Nanobody variants against a Bacillota AAA ATPase

The target is an AAA ATPase from Bacillota: MSTTFLLENYAKRLRLPAIKRVYKEMAHDAAERQIPYEEFLLALLEQEVQQRDANQIASRIKHAKFPSVKTLDQYEFSAIPSLNKPKLLQLARCEYIEKAENIMFIGNSGTGKTHLSIALGKEACHHGYSVQFWTAAKICNELMEAQSQKRILQLEKQWLKTDLIILDEVGFVPLSRTGAELLFQFCAVRYEKGSMIITSNLEFADWTQIFKDEQMTSALVDRLTHRAHIFAMNGDSYRFKQSIQRS

The starting nanobody, numbered sequentially rather than by an antibody scheme, is: EVQLVESGGGVVQPGGSLRLSCAASGFKISEYTLYWYRQAAGIERELIASISYGGMGIYADSVKGRFTISRDNSENTMYLQMNSLRAEDTGLYYCVKGPQFFRKRKSNPAVWGQGTLVTVSS

The two are predicted to dock like this:
């Protein structure tokens, strides 16, 4: 029975697909470079570790449930000249996640708030952070269903252990009073414990339209903005200016 | 503080060559596995090359034989030599320091450069 046959069978049995794929070429290269046996073995194991890290990145992206593939380089920054591009690119380093800081994109529809939130969320997945993407309406419905099924505590634990929560389209549609109260509770538990990216077409003064209670709204906004990077997304885009000029 | 800075990107014709550099600060590159990733517009980011702790380069099938990863520990710099470039090699190229496997992510997180753009066009 050949060495090759045993190696490939053991790699299969031990679930080492990266080593099975690369060991022949790496053994040849190691022989040419006269690499010590321990260093060769380490290099093989590192290939398996790297493959598992890449699989974890793919899994984080899949489980985050992003609605599309968007990158920062695809965003047309010229559409909003006042947008601080250097600051946004710095946030792509994900240091805000380690500090449990928030990012907020507030402004007109069609200015790319969702695009930027997806791009930053995918960047976080690459940096090793868990991410969940929700629209405000969708999470409120899930919270109400979880309450009726007595799963609120389990959903709360899942929400708390996630490094980054993206809450998209806050204020795009009205929320039920119960849904708004549950969403407030879940946002509040993340205060100083986890990061959020929030997109909204409503200025903060108008958030009582979403949450139905002035005191609750004020408390939520105060907590969300305490340690936040806030971007005004009020477009001066060429397309927007041309449509206004025709009216 | 830990940083990676890519350079050497640019516009090149098909069949041409480029050498990318990744200058590291705040850590010794000799102590970590380092990676090159690339991202074409609208496509998920892909791993194209890695260099092990012992200096062995490993490549994705799409670049094998054309790209060579190397490092210079005295300059604390990793390199990617790209030869026989094709249109499909166009994209943003990132260098990455992975987390140490046996440490928690927060104590030794992955570090990414900002990327350098490579455009292969006629």
């Amino acid at each position: 029975m050949s060495t090759t046959f045993l190696l490939e069978n053991y790699a299969k049995r031990l679930r080492l697909p990266a080593i099975k794929r690369v060991y022949k070429e790496m053994a040849h290269d190691a022989a040419e470079r006269q690499i010590p046996y321990e260093e060769f073995l380490l290099a093989l194991l590192e290939q398996e570790v790297q493959q598992r890290d890449a699989n974890q990145i793919a899994s984080r992206i899949k489980h985050a449930k992003f609605p599309s593939v968007k990158t920062l380089d695809q965003y047309e920054f010229s559409a909003i000249p006042s947008l601080n591009k250097p600051k946004l690119l710095q946030l792509a380093r994900c240091e805000y996640i380690e500090k449990a800081e928030n990012i907020m994109f507030i402004g007109n529809s069609g200015t790319g708030k969702t695009h930027l939130s997806i791009a930053l969320g995918k960047e976080a997945c690459h940096h090793g952070y868990s991410v969940q993407f929700w629209t405000a309406a969708k999470i409120c419905n899930e919270l109400m269903e979880a309450q009726s099924q007595k799963r609120i505590l389990q959903l709360e634990k899942q929400w708390l252990k996630t490094d980054l929560i993206i809450l998209d389209e806050v204020g795009f549609v009205p929320l039920s009073r119960t849904g708004a109260e549950l969403l407030f509770q879940f946002c509040a538990v993340r205060y100083e414990k986890g990061s959020m990216i929030i997109t909204s077409n409503l200025e903060f003064a108008d958030w009582t339209q979403i949450f139905k209670d002035e005191q609750m709204t004020s408390a939520l906004v105060d907590r969300l903005t305490h340690r936040a990077h806030i971007f005004a997304m009020n477009g001066d885009s060429y397309r927007f200016k041309q449509s206004i000029q025709r009216s | 503080e830990v940083q990676l800075v890519e350079s050497g990107g640019g516009v090149v014709q098909p069949g041409g060559s480029l050498r990318l550099s990744c200058a590291a600060s705040g850590f010794k590159i000799s102590e970590y596995t380092l990676y090159w990733y690339r991202q074409a517009a609208g496509i998920e980011r892909e791993l194209i090359a890695s260099i092990s702790y012992g200096g062995m380069g490993i490549y994705a099938d799409s670049v094998k034989g054309r790209f060579t990863i190397s490092r210079d520990n005295s300059e604390n710099t990793m390199y990617l030599q790209m030869n026989s470039l094709r249109a499909e090699d166009t994209g943003l190229y990132y260098c990455v320091k992975g987390p140490q496997f046996f440490r928690k992510r927060k104590s030794n997180p992955a570090v990414w450069g900002q990327g350098t753009l490579v455009t292969v066009s006629s």

Every structure and outcome described here comes from computational prediction, not from measurement.

1. How does S50L/G55E change the starting nanobody? The variant is a poorer predicted binder, so the start remains the reference. Binder S50 originally hydrogen-bonds to target Q47, and the G55 backbone to target R33. Disturbing either bond could be costly, but the variant cannot be placed reliably, so its contacts are unknown.

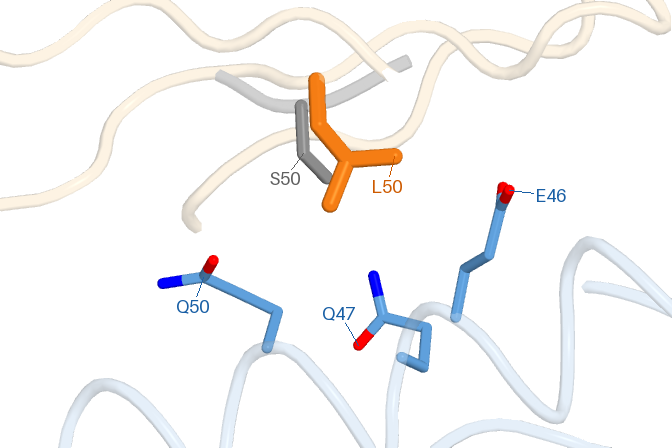
S50L beside target E46, Q47 and Q50, with the old side chain gray, the new one orange and target residues blue. In every panel, a dashed line is a polar contact in that particular model; a bond that most other predictions lack is treated as absent in the text.

2. What does Y53S/G57T do in CDR2? Predicted binding is stronger, and this becomes the reference. Binder position 53 gives up its packing against target L42, while T57 only brushes target E25, D29 and R33. The benefit may be indirect: binder Y37 gains a hydrogen bond to target Q50, and binder M56 reaches target I35.

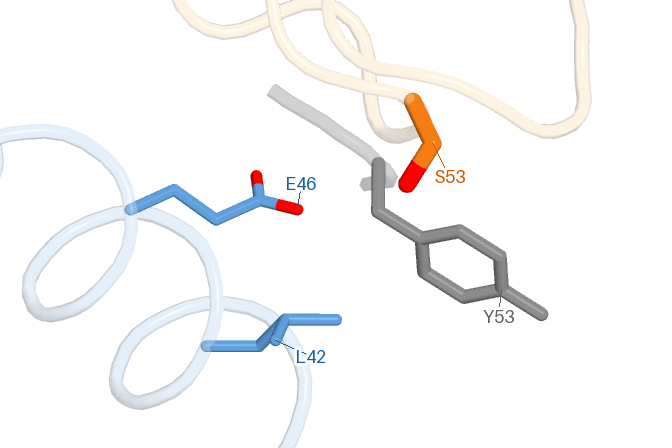
Y53S beside target L42 and E46.

3. How does Y35N/M56F/Q100L/F101K fare? The modelled interface improves, and all four mutations carry forward. Binder F56 keeps methionine's contacts with target M26, A30, I35, F40 and A43 and adds D29, plausibly because a ring fills this largely nonpolar patch well. Binder N35 hydrogen-bonds to target Q50, L100 lies against target D53 and I57, and S53 now bonds to target E46, although position 101 loses its backbone bond to D53. No single mutation can take the credit.

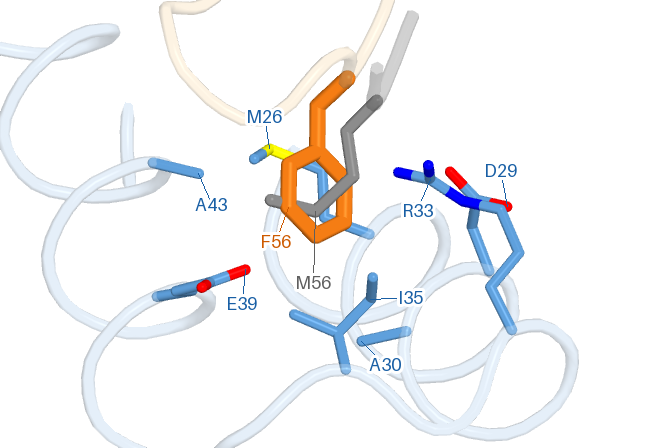
M56F among target M26, D29, A30, I35 and A43.

4. What follows from N35Y/S53Y/G54E/R105F? Predicted affinity is much lower. Binder Y35 still bonds to target Q50, but Y53 trades serine's hydrogen bonds to target E46 for packing. Binder E54 also puts a negative charge near E46, so lost bonds and repulsion probably combine.

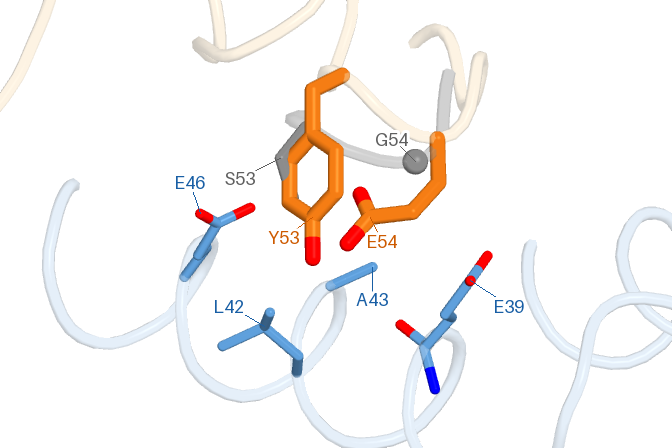
G54E and S53Y near target E39, L42, A43 and E46.

5. What is the effect of S53A/R105S? The pair is predicted to be harmful. Alanine lacks serine's hydroxyl, and binder position 53 loses both its side-chain and backbone bonds to target E46, though binder T33 gains one. Because binder R105 only grazes target E98 in the reference, S53A is the likelier cause.

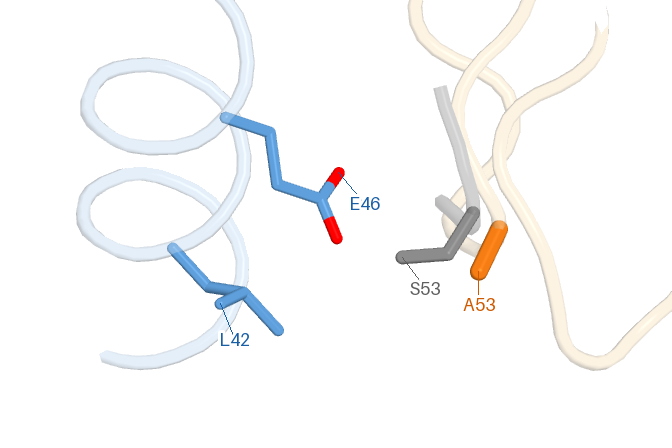
S53A next to target L42 and E46.

6. Where does S52R/G55A/F56R/L100G leave the nanobody? Predicted binding is far weaker, and no dependable bound arrangement emerges. A charged arginine probably suits the nonpolar target patch around binder F56 badly, and glycine removes the side chain that rests on target D53 and I57.

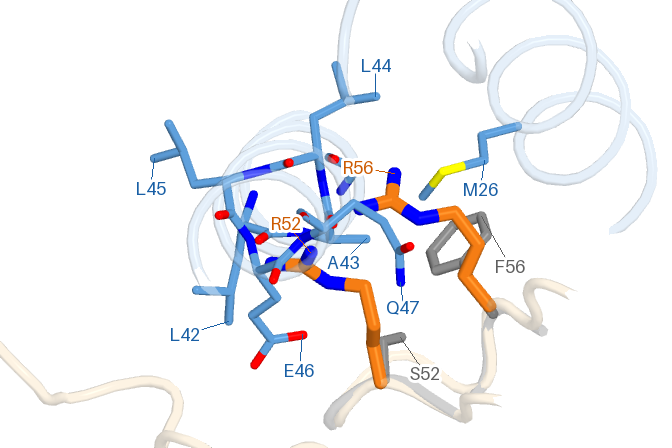
F56R and S52R, overlaid on the reference pose, near target M26, F40, A43 and E46.

7. How does S53L/I58F compare with the reference? It is a poorer predicted binder. Binder L53 touches target L42 but forfeits the hydrogen bonds to E46, which may be the main cost. Binder F58 retains isoleucine's contacts with target M26 and Q47 while losing V22.

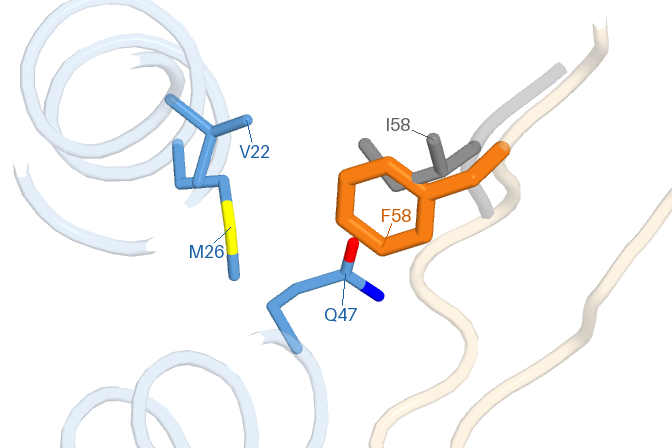
I58F beside target V22, M26 and Q47.

8. What happens with S50Q/G55Q? The modelled interface deteriorates. Binder Q50 gains a hydrogen bond to target Q47 and packing against target Q50, while binder Q55, like the glycine, hardly meets target R33. These contacts do not explain the decline.

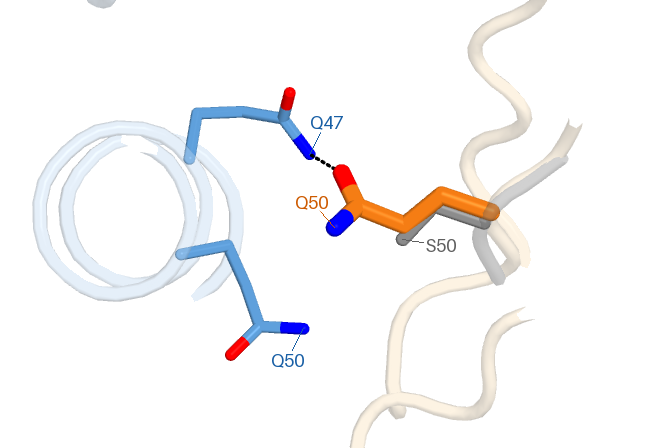
S50Q facing target Q47 and Q50.

9. What comes of T33H/S52I/S53N/F56R? Predicted affinity is far lower, and the nanobody's placement is uncertain. The variant replaces both the serine that bonds to target E46 and the ring that covers target M26 and A30. Sharing F56R with variant 6 makes that arginine suspect without isolating it.

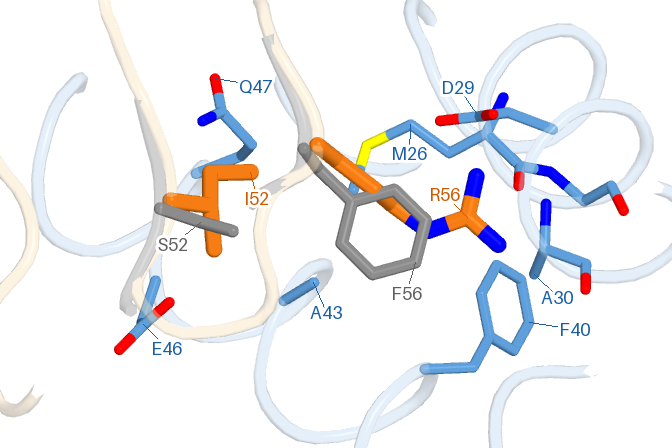
F56R and S52I, overlaid on the reference pose, near target M26, A30, F40, A43 and E46.

10. How does the nanobody respond to F56I/L100Y? It becomes a much poorer predicted binder. Of the broad target patch under F56, binder I56 reaches only M26, suggesting that nonpolar character alone is insufficient. Binder Y100 also loses leucine's packing and backbone bond at target D53, so either mutation could be responsible.

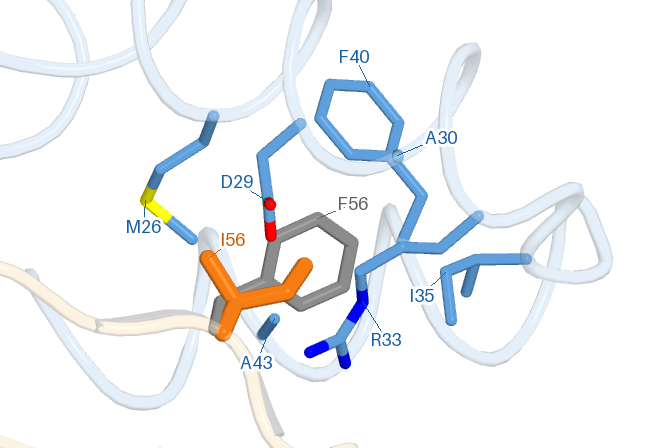
F56I among target M26, D29, A30, I35, F40 and A43.

11. What does I58F/L100I/K101G/F102R do? Predicted affinity is higher, making this the reference. Binder I100 keeps the backbone bond to target D53 and G101 adds another, perhaps helped by glycine's flexibility. F58 preserves contacts with target V22, M26 and Q47, and binder P109 now meets target E98. These gains apparently outweigh losing binder F102's packing around target Q56, I57 and R60.

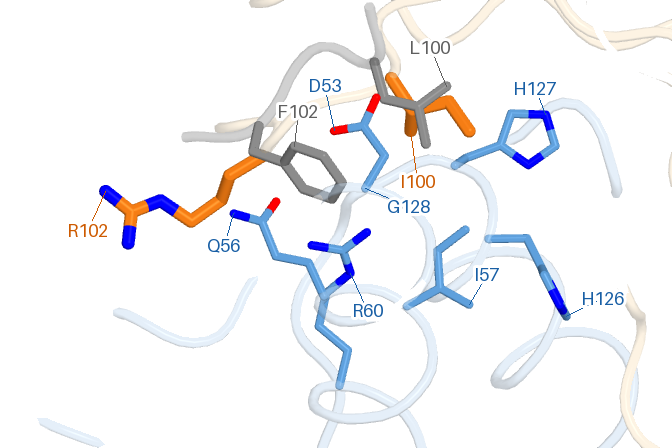
F102R and L100I near target D53, Q56, I57, R60 and G128.

12. How does S52G/K104R turn out? The pair is predicted to be helpful and joins the reference. Before and after, binder position 52 only skims target E46, and position 104 target Y129 and D163. A subtle resettling may explain the gain: binder Y37, L47 and S53 pick up packing against target I57, A54 and L42 respectively, although binder F58 loses its own.

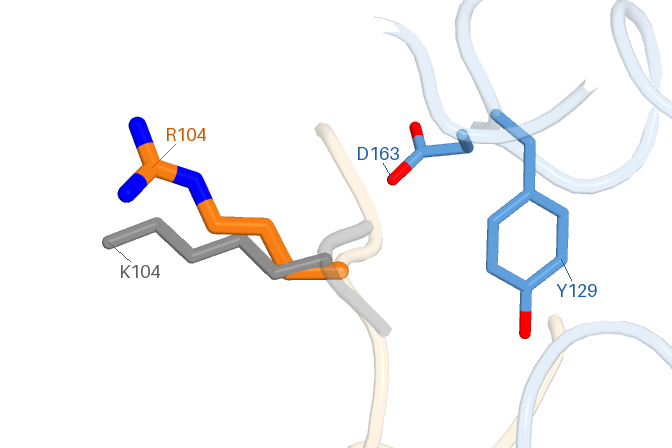
K104R beside target Y129 and D163.

13. What results from N35Q/P99N/I100M/R103N? The modelled interface deteriorates sharply. Binder Q35 still bonds to target Q50, but M100 lets go of target D53, and N103 loses arginine's backbone bond to target G128 and its packing on G128 and Y129. Loosening CDR3 at both sites is the likely cause.

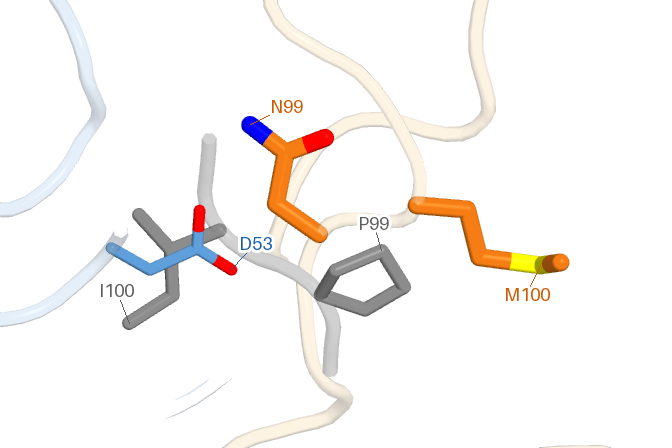
I100M and P99N near target D53, with the reference overlaid on the new pose.

14. What is the consequence of T33N/S53D/G54Y/P99D? Predicted binding is much weaker. The binder's new aspartate at 53 faces target E46 with a like charge where serine offers hydrogen bonds. Binder I100 and G101 also lose their backbone bonds to target D53, possibly because binder D99 is repelled by that acid.

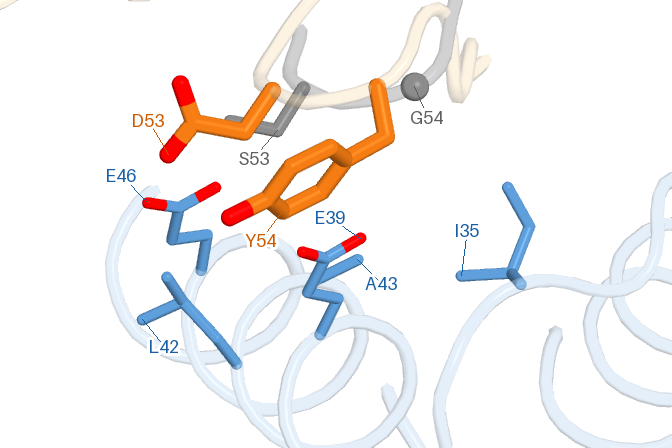
S53D and G54Y near target I35, E39, L42, A43 and E46.

15. How does S53L/F58Y perform? It is predicted to be very harmful. Binder L53 rests against target L42 and E46 without hydrogen bonding, and the backbones of binder G54 and T57 lose bonds to target E39 and Q47. Position 58 makes little contact either way, which points toward leucine unsettling CDR2.

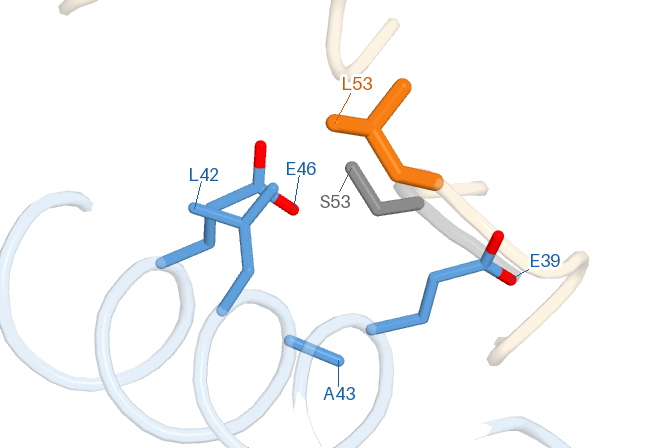
S53L beside target E39, L42, A43 and E46.

16. What does S53T/R102N/R103L/A110Q bring? Predicted affinity is lower, so the reference stands. Binder T53 keeps the bonds to target E46, but the nanobody shifts. Binder L103 leaves target G128 and Y129 for D53, Q56 and I57, while Q110 swaps a backbone pairing with target H127 for a bond to the H126 backbone. Losing the backbone pairings at 103 and 110 may explain the result.

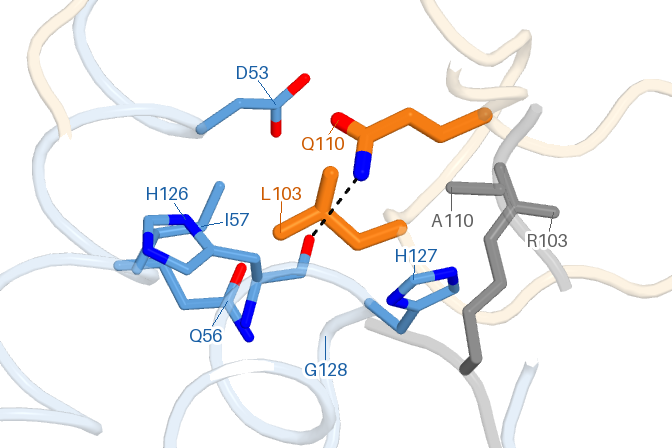
R103L and A110Q near target D53, Q56, I57, H126, H127 and G128, with the reference overlaid on the new pose.

The best design is variant 12, a far better predicted binder than the start, with a confidently modelled interface: EVQLVESGGGVVQPGGSLRLSCAASGFKISEYTLNWYRQAAGIERELIASIGSGGFTFYADSVKGRFTISRDNSENTMYLQMNSLRAEDTGLYYCVKGPIGRRRRKSNPAVWGQGTLVTVSS

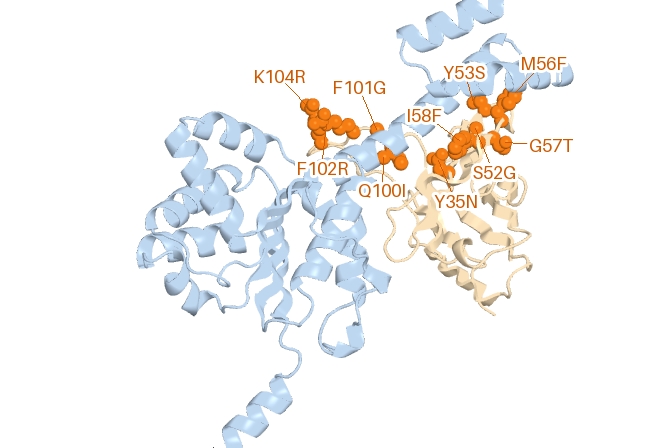
The final complex, with the target pale blue, the binder pale orange and side chains that differ from the start as orange spheres.

In CDR2, the predictions favor phenylalanine at binder position 56, spread over target M26, A30, I35 and A43, and a small hydroxyl side chain at 53, serine in the best design, bonding to target E46. In CDR3, they favor isoleucine or leucine at 100 and glycine at 101, presenting backbone to target D53, with binder R103 and A110 pairing with the backbone of target G128 and H127. Binder N35 supplies a hydrogen bond to target Q50. The unmutated framework adds salt bridges from binder E44 and R45 to target K122 and E123, and packing from binder W112 against target H126 and H127.

The predictions disfavor arginine or isoleucine at binder position 56, bulky or nonpolar residues at 53, acids near target E46, and CDR3 changes that sacrifice backbone hydrogen bonds. Because every variant combines mutations, each of these preferences remains an inference.